# Side-chain substitutions in a nanobody against a bacterial MoaD/ThiS family protein

Target, a bacterial MoaD/ThiS family protein: MASVVLPAALRDVAGRDGRIEIDARNVRELFRRLREAYPALAELTEAGLAVSIDGEIVPDPMLEELRPDSEVHFLPQIGGG

Starting nanobody, numbered sequentially rather than by an antibody scheme: QVQLQESGGGSVQAGGSLKLSCAASGRTDDIFIMGWFRQAPGQDREFVATIFKRGGAAYADSVKGRFTISRDNAKNTGYLQMNSLKPEDTAVYYCAAISLEDLDPPWDFGYWGQGTQVTVSS

Co-folded model of the target and the binder:
Amino acid sequence: MASVVLPAALRDVAGRDGRIEIDARNVRELFRRLREAYPALAELTEAGLAVSIDGEIVPDPMLEELRPDSEVHFLPQIGGG
Amino acid sequence: QVQLQESGGGSVQAGGSLKLSCAASGRTDDIFIMGWFRQAPGQDREFVATIFKRGGAAYADSVKGRFTISRDNAKNTGYLQMNSLKPEDTAVYYCAAISLEDLDPPWDFGYWGQGTQVTVSS
Repeated sequence: MASVVLPAALRDVAGRDGRIEIDARNVRELFRRLREAYPALAELTEAGLAVSIDGEIVPDPMLEELRPDSEVHFLPQIGGG
Repeated sequence: QVQLQESGGGSVQAGGSLKLSCAASGRTDDIFIMGWFRQAPGQDREFVATIFKRGGAAYADSVKGRFTISRDNAKNTGYLQMNSLKPEDTAVYYCAAISLEDLDPPWDFGYWGQGTQVTVSS
């Protein structure tokens, strides 16, 4: 399962200490399943944020493939939206 | 730079209601998440609720169904409506915010108010 690491500000909203395990083949599916499991986080997935996938920054991530144990972090969007 | 000021705290009897306000000033255009936390004497600070810019909200289990977080982006003000108050809700309540420009890992709330006391007597 892929591991989603939330911003620290959201650690109490979902998951275990800000970490959520989700089974997904790519980032689009990861975000969809995240929104289904935690509707309150929908805006996080819709803000146009880049992600880090296993330490590699991905500015436009939606179809990026995930390994079964990928670690995904939300990143600030350089230059906005 | 964002400054936060809470208001609306006070004393009420159990079962009563209060509405807290959190007025934001300074560079408020990019406030992405506002939150409310509380701290009772001798305890760690506890998450109460968060709200995103477009209104997505989440609550601690202990307050679901009783508390409602909201924000008015035109006024740069967040609110916490607290209904059916219990003595265990007695605490200092803090408003917090994070903006998109505050993007240093680990992306914790970077702006905090001074707190407002809520006392619920039985």

The modelled site spanned two main regions of the target. The binder's CDR3 lay against Pro7 to Arg11 and Phe74 to Pro76, while CDR2 met the helix carrying Leu41, Glu43, Leu44 and Glu46. All structures and outcomes here came from computational prediction, not from experiment. Each variant was built on, and compared with, the best design so far, called the working design.

## 1. Positions 52, 53 and 109

Introduced together, phenylalanine 52 to leucine, lysine 53 to leucine and phenylalanine 109 to serine lowered the predicted affinity. The binder's Phe52 had packed against target Leu10, Leu41, Glu43 and Leu44, Lys53 had made a backbone hydrogen bond to target Glu43, and Phe109 had covered target Ala9. The variant could not be placed reliably, leaving the cause unresolved.

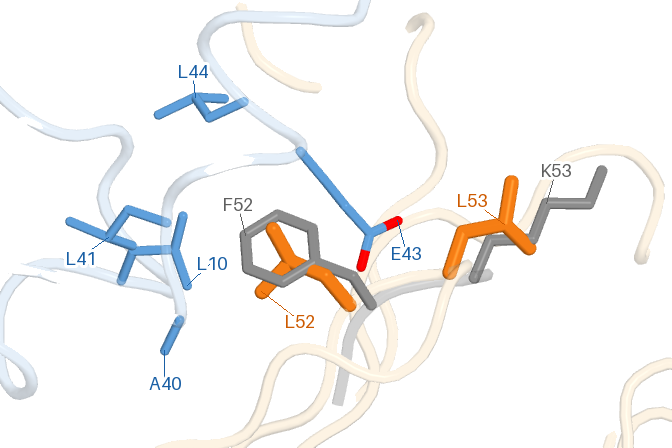
Phenylalanine 52 and lysine 53 to leucine near target Leu41, Glu43 and Leu44, with old side chains gray, new ones orange and target residues blue. Dashes in these pictures mark polar contacts in a single prediction; a bond that most other predictions lack is treated as absent in the text.

## 2. Positions 52 and 54

Phenylalanine 52 to tryptophan with arginine 54 to lysine was evaluated, and the prediction was strongly unfavorable. Arg54 had formed salt bridges with target Glu43 and Glu46. No dependable pose emerged, but lysine may span two carboxylates less readily, and tryptophan may have crowded the helix.

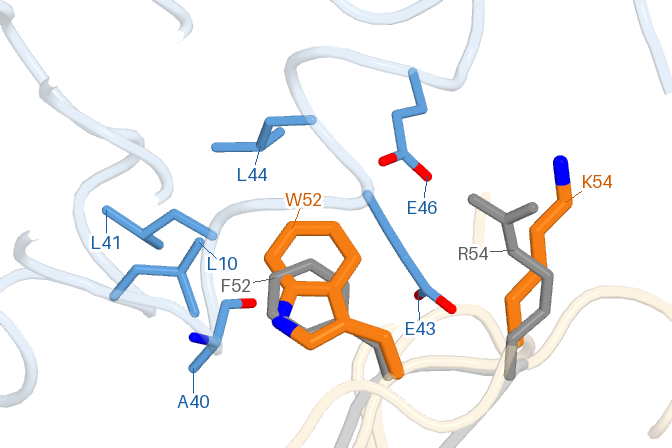
Phenylalanine 52 to tryptophan and arginine 54 to lysine, with target Leu41, Glu43 and Glu46.

## 3. Positions 56 and 98

Glycine 56 to tyrosine and isoleucine 98 to alanine rendered the binder less potent in the model. Gly56 had hydrogen-bonded through its backbone to target Glu43, whereas Ile98 only grazed target Ala9. The new arrangement was uncertain, though a ring in place of glycine could have distorted CDR2.

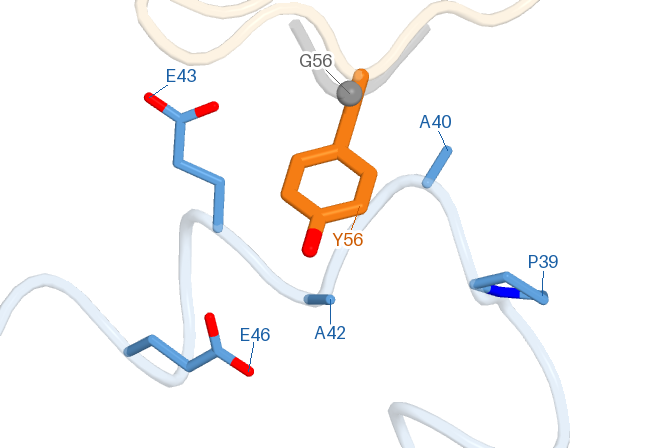
Glycine 56 to tyrosine beside target Ala40 and Glu43.

## 4. Positions 54, 55 and 98

Arginine 54 to proline, glycine 55 to glutamine and isoleucine 98 to leucine sharply reduced the computed affinity, and no credible complex was found. Arg54 and Gly55 had both made backbone hydrogen bonds to target Glu43. Proline lacks both an amide hydrogen and a charge, so it probably suited this acidic patch poorly.

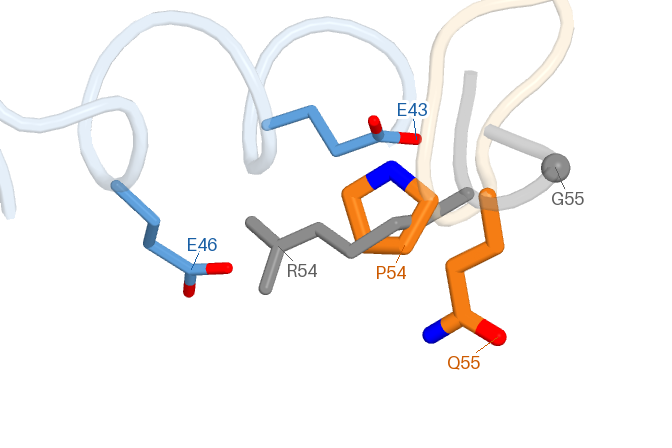
Arginine 54 to proline and glycine 55 to glutamine, laid onto the earlier pose, with target Glu43 and Glu46.

## 5. Positions 50 and 98

For threonine 50 to tyrosine with isoleucine 98 to valine, the predicted effect was markedly unfavorable. Thr50 had lightly touched target Leu10 and Val13, perhaps leaving too little room for a ring. Without a trustworthy pose, this remained conjecture.

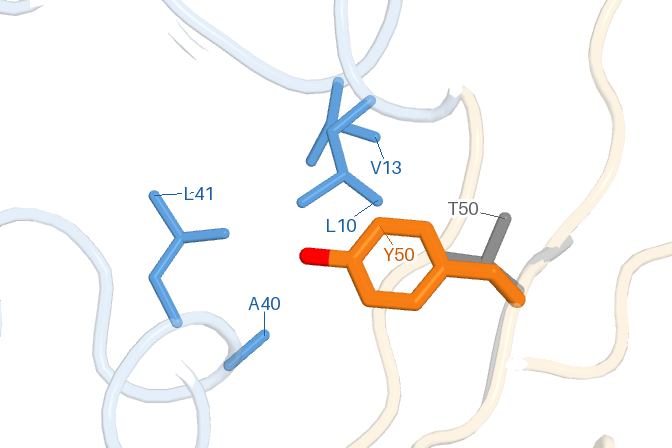
Threonine 50 to tyrosine near target Leu10 and Val13.

## 6. Positions 53, 57 and 109

Lysine 53 to tryptophan, alanine 57 to threonine and phenylalanine 109 to serine made the binder much less potent in prediction, with no settled orientation. Ala57 had only skimmed target Ala40. As in variant 1, a positive charge near target Glu43 and the ring on target Ala9 were removed together, so either loss might have mattered.

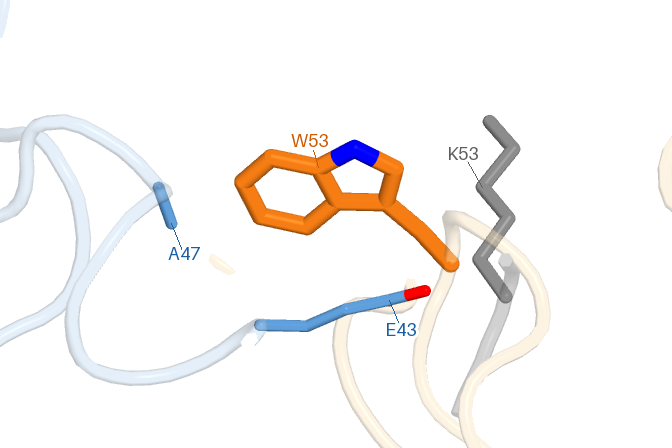
Lysine 53 to tryptophan with target Glu43 and Ala47.

## 7. Positions 52 and 101

Phenylalanine 52 to leucine and glutamate 101 to arginine improved the predicted affinity, and this variant became the working design. Leu52 kept target Glu43 and Leu44 but gave up Leu10 and Leu41, while the binder's Thr50 now packed against target Val13. Neither residue at position 101 made a persistent contact, so the contacts did not fully explain the gain. Leu52 was evidently tolerated, suggesting that variant 1 suffered from its other substitutions.

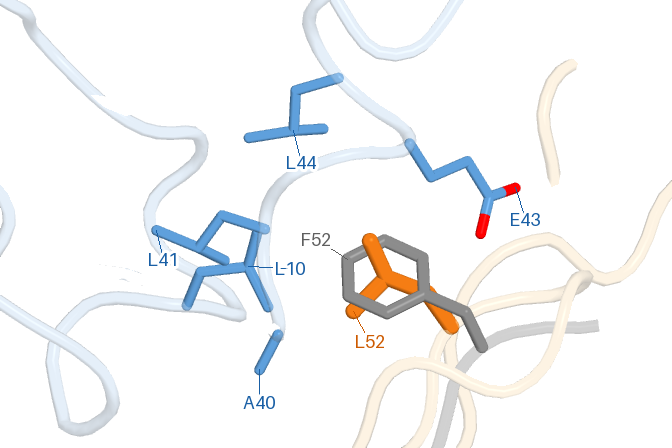
Phenylalanine 52 to leucine among target Leu10, Leu41, Glu43 and Leu44.

## 8. Positions 103 and 104

Leucine 103 to isoleucine with aspartate 104 to histidine was computed to be roughly neutral, and was not retained. Leu103, which by then rested on target Gln77, gave way to an isoleucine that just brushed target Pro76. Position 104 had no lasting contact before or after, consistent with the small effect.

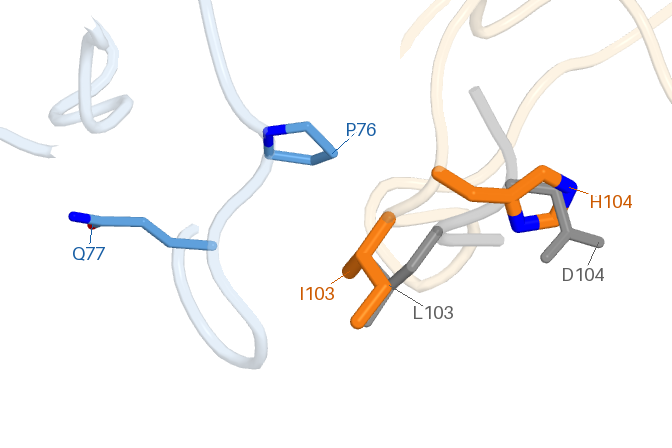
Leucine 103 to isoleucine and aspartate 104 to histidine, with target Pro76 and Gln77.

## 9. Positions 58, 103 and 107

Alanine 58 to serine, leucine 103 to isoleucine and tryptophan 107 to arginine rendered the binder more potent in the model, and all three were carried forward. Trp107 had packed on target Pro7, Leu75 and Pro76 and paired its backbone with Ala8 and Ala9; Arg107 barely reached those alanines. However, Ile103 now engaged target Pro7 and Leu49, and the binder's Leu100 also met Leu49. Ser58 kept alanine's contact with target Val13, while Leu52 lost target Leu44. Removing the indole may have let CDR3 resettle on a nonpolar patch.

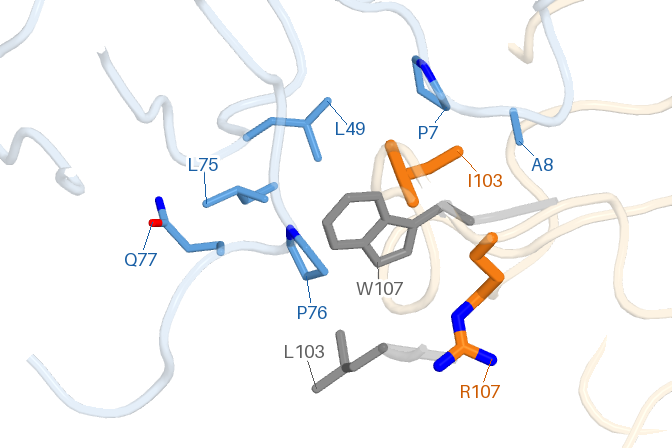
Tryptophan 107 to arginine and leucine 103 to isoleucine, with target Pro7, Ala8, Leu49 and Pro76.

## 10. Positions 56, 57 and 108

Glycine 56 to methionine, alanine 57 to phenylalanine and aspartate 108 to tyrosine severely compromised the predicted affinity, leaving the pose undetermined. Tyrosine could not replace the salt bridge from Asp108 to target Arg11, and the other substitutions added bulk where small residues had grazed target Ala40. Either could have contributed.

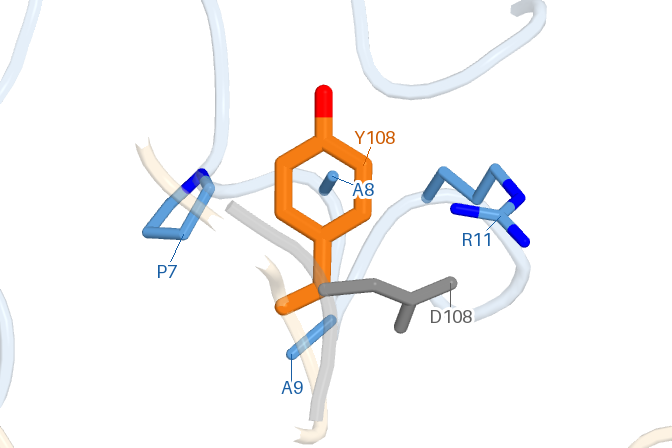
Aspartate 108 to tyrosine, laid onto the earlier pose, with target Ala8 and Arg11.

## 11. Positions 57 and 104

Alanine 57 to tryptophan with aspartate 104 to serine was predicted to be highly unfavorable. Despite its size, Trp57 touched target Ala40 only marginally, as alanine had. Ser104 packed on target Pro76, where Asp104 had made glancing contacts with Pro7, Ala8, Phe74 and Pro76. The binder's Thr50 lost target Val13, hinting at a CDR2 shift, but these changes hardly explained so large a decline.

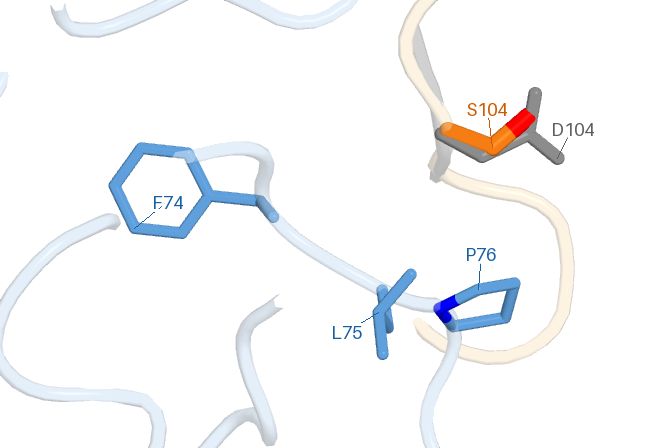
Aspartate 104 to serine beside target Phe74, Leu75 and Pro76.

## 12. Positions 50, 56 and 104

Threonine 50 to leucine, glycine 56 to tryptophan and aspartate 104 to histidine left the binder far less potent by prediction, with no convincing placement. Thr50 had packed on target Leu10 and Val13, and Gly56 lay near target Ala40. Since His104 had been tolerated in variant 8, CDR2 crowding seemed the likelier cause.

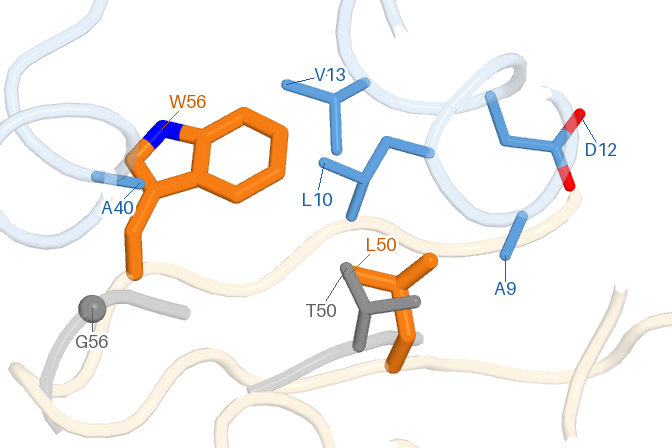
Threonine 50 to leucine and glycine 56 to tryptophan, with target Leu10, Val13 and Ala40.

## 13. Positions 32, 56 and 103

Phenylalanine 32 to histidine, glycine 56 to phenylalanine and isoleucine 103 to valine greatly weakened the modelled affinity, and the complex was poorly defined. Phe32, in CDR1, had covered target Glu43, Leu44 and Ala47, which polar histidine might do less well. Valine offered less surface to target Pro7 and Leu49, and Gly56 was again enlarged.

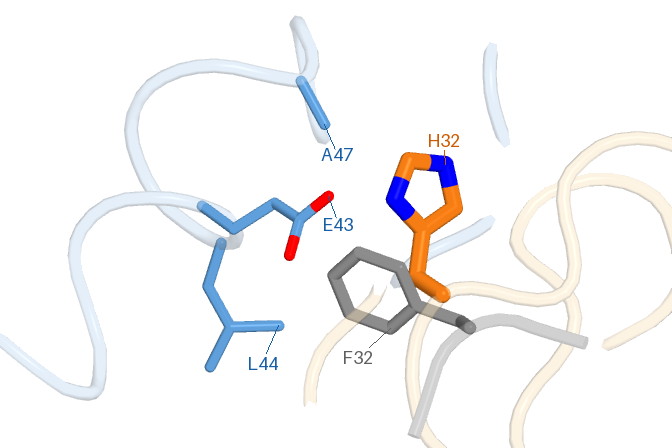
Phenylalanine 32 to histidine against target Glu43, Leu44 and Ala47.

## 14. Positions 53, 54 and 103

For lysine 53 to arginine, arginine 54 to glycine and isoleucine 103 to leucine, the computed verdict was strongly unfavorable. No reliable pose showed whether leucine kept isoleucine's contacts with target Pro7 and Leu49. Glycine necessarily forfeited the salt bridges to target Glu43 and Glu46, and the neighboring arginine apparently did not compensate.

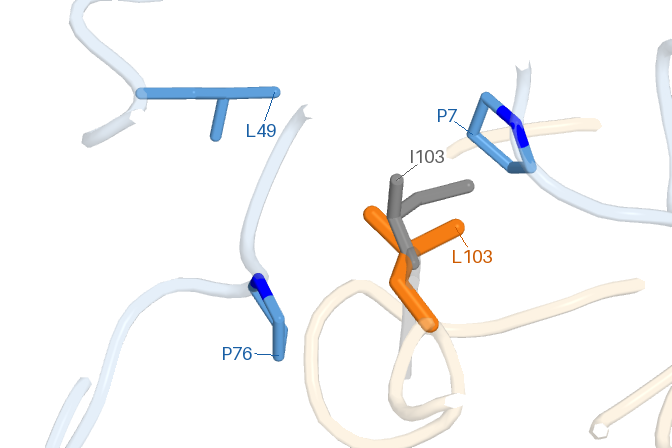
Isoleucine 103 to leucine with target Pro7, Leu49 and Pro76.

## 15. Positions 53, 104 and 106

Lysine 53 to arginine, aspartate 104 to histidine and proline 106 to aspartate made the binder much more potent in the model, giving a new working design. Arg53 kept the backbone hydrogen bond to target Glu43 and added a salt bridge. His104 turned glancing contacts into packing on target Leu75 and Pro76 and a backbone hydrogen bond with Ala8. Asp106, like proline, scarcely touched target Ala8. Both new anchors plausibly helped, although neither was isolated. His104 had made no steady contact in variant 8, so its role probably depended on the surrounding loop.

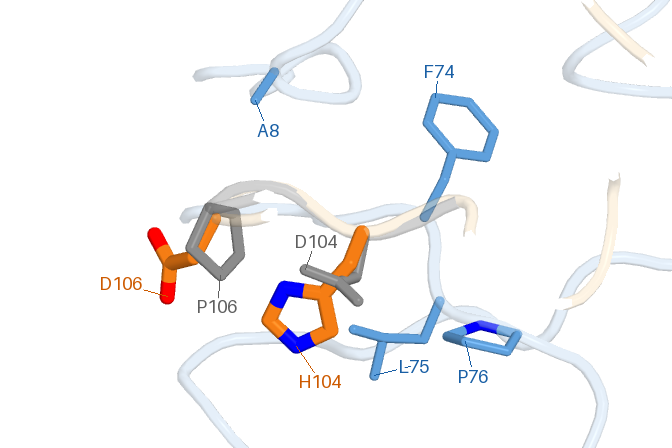
Aspartate 104 to histidine and proline 106 to aspartate, with target Ala8, Leu75 and Pro76.

## 16. Positions 58, 103 and 104

Serine 58 to leucine, isoleucine 103 to valine and histidine 104 to lysine cut the predicted affinity substantially. Leu58 reached beyond target Val13 to Ala40 and Leu41, but the binder's Leu52 lost Leu41, suggesting competition for space. Val103 retained target Pro7 and Leu49. Lys104 kept target Ala8 and Pro76 but lost Leu75, which a flat ring may cover better.

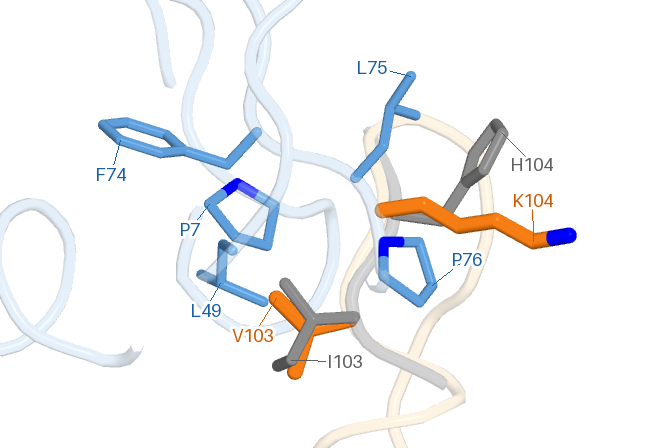
Histidine 104 to lysine and isoleucine 103 to valine, with target Pro7, Leu49, Leu75 and Pro76.

## 17. Positions 32, 52 and 107

Phenylalanine 32 to valine, leucine 52 to isoleucine and arginine 107 to lysine proved very unfavorable in prediction, and yielded no well-supported structure. Arg107 had been peripheral, whereas Phe32 and Leu52 had packed along the target helix between Leu41 and Ala47. Their β-branched replacements may have fitted it poorly.

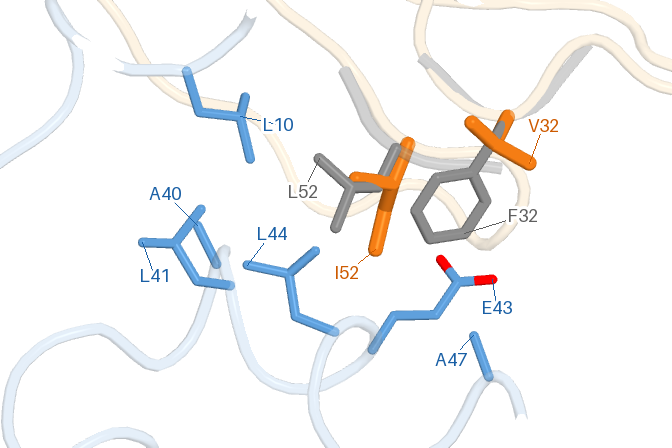
Leucine 52 to isoleucine and phenylalanine 32 to valine, laid onto the earlier pose, with target Leu41, Glu43, Leu44 and Ala47.

## What the predictions favored

The best design was variant 15, which included the substitutions from variants 7 and 9. It had a confidently modelled interface and was predicted to bind far better than the starting nanobody.

Final sequence: QVQLQESGGGSVQAGGSLKLSCAASGRTDDIFIMGWFRQAPGQDREFVATILRRGGASYADSVKGRFTISRDNAKNTGYLQMNSLKPEDTAVYYCAAISLRDIHPDRDFGYWGQGTQVTVSS

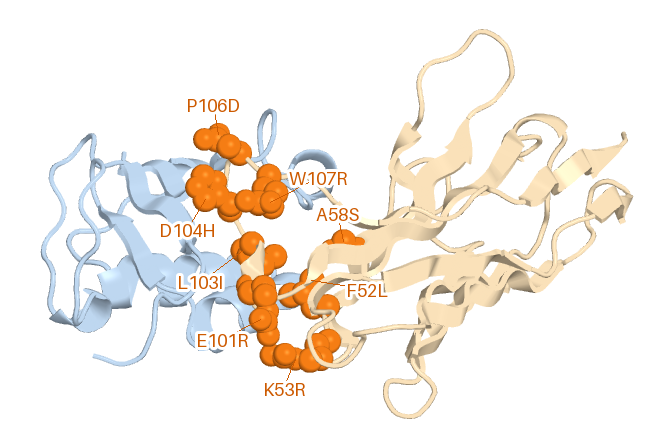
The final complex, with the target pale blue, the binder pale orange and side chains that differ from the start as orange spheres.

At the target's acidic Glu43 and Glu46, the predictions favored arginines at binder positions 53 and 54, with Phe32 and Leu52 packing along the same helix. Target Leu10 and Val13 were covered by the binder's Ile33, Phe47, Thr50 and Ser58. In CDR3, the favored arrangement placed aliphatic Leu100 and Ile103 on the target's Pro7–Leu49 patch, and the His104 ring and Pro105 around target Leu75. His104 also bonded to the backbone of target Ala8, acidic Asp108 paired with target Arg11, and aromatic Phe109 covered target Ala9.

The predictions disfavored variants that replaced Arg54, Phe32, Asp108 or Phe109, shortened Ile103 to valine, or put large side chains at positions 50 and 55 to 58. Because substitutions always came in groups, these were trends rather than isolated effects. Overall, the models favored a compact, positively charged CDR2 and close nonpolar packing by CDR3 over added bulk.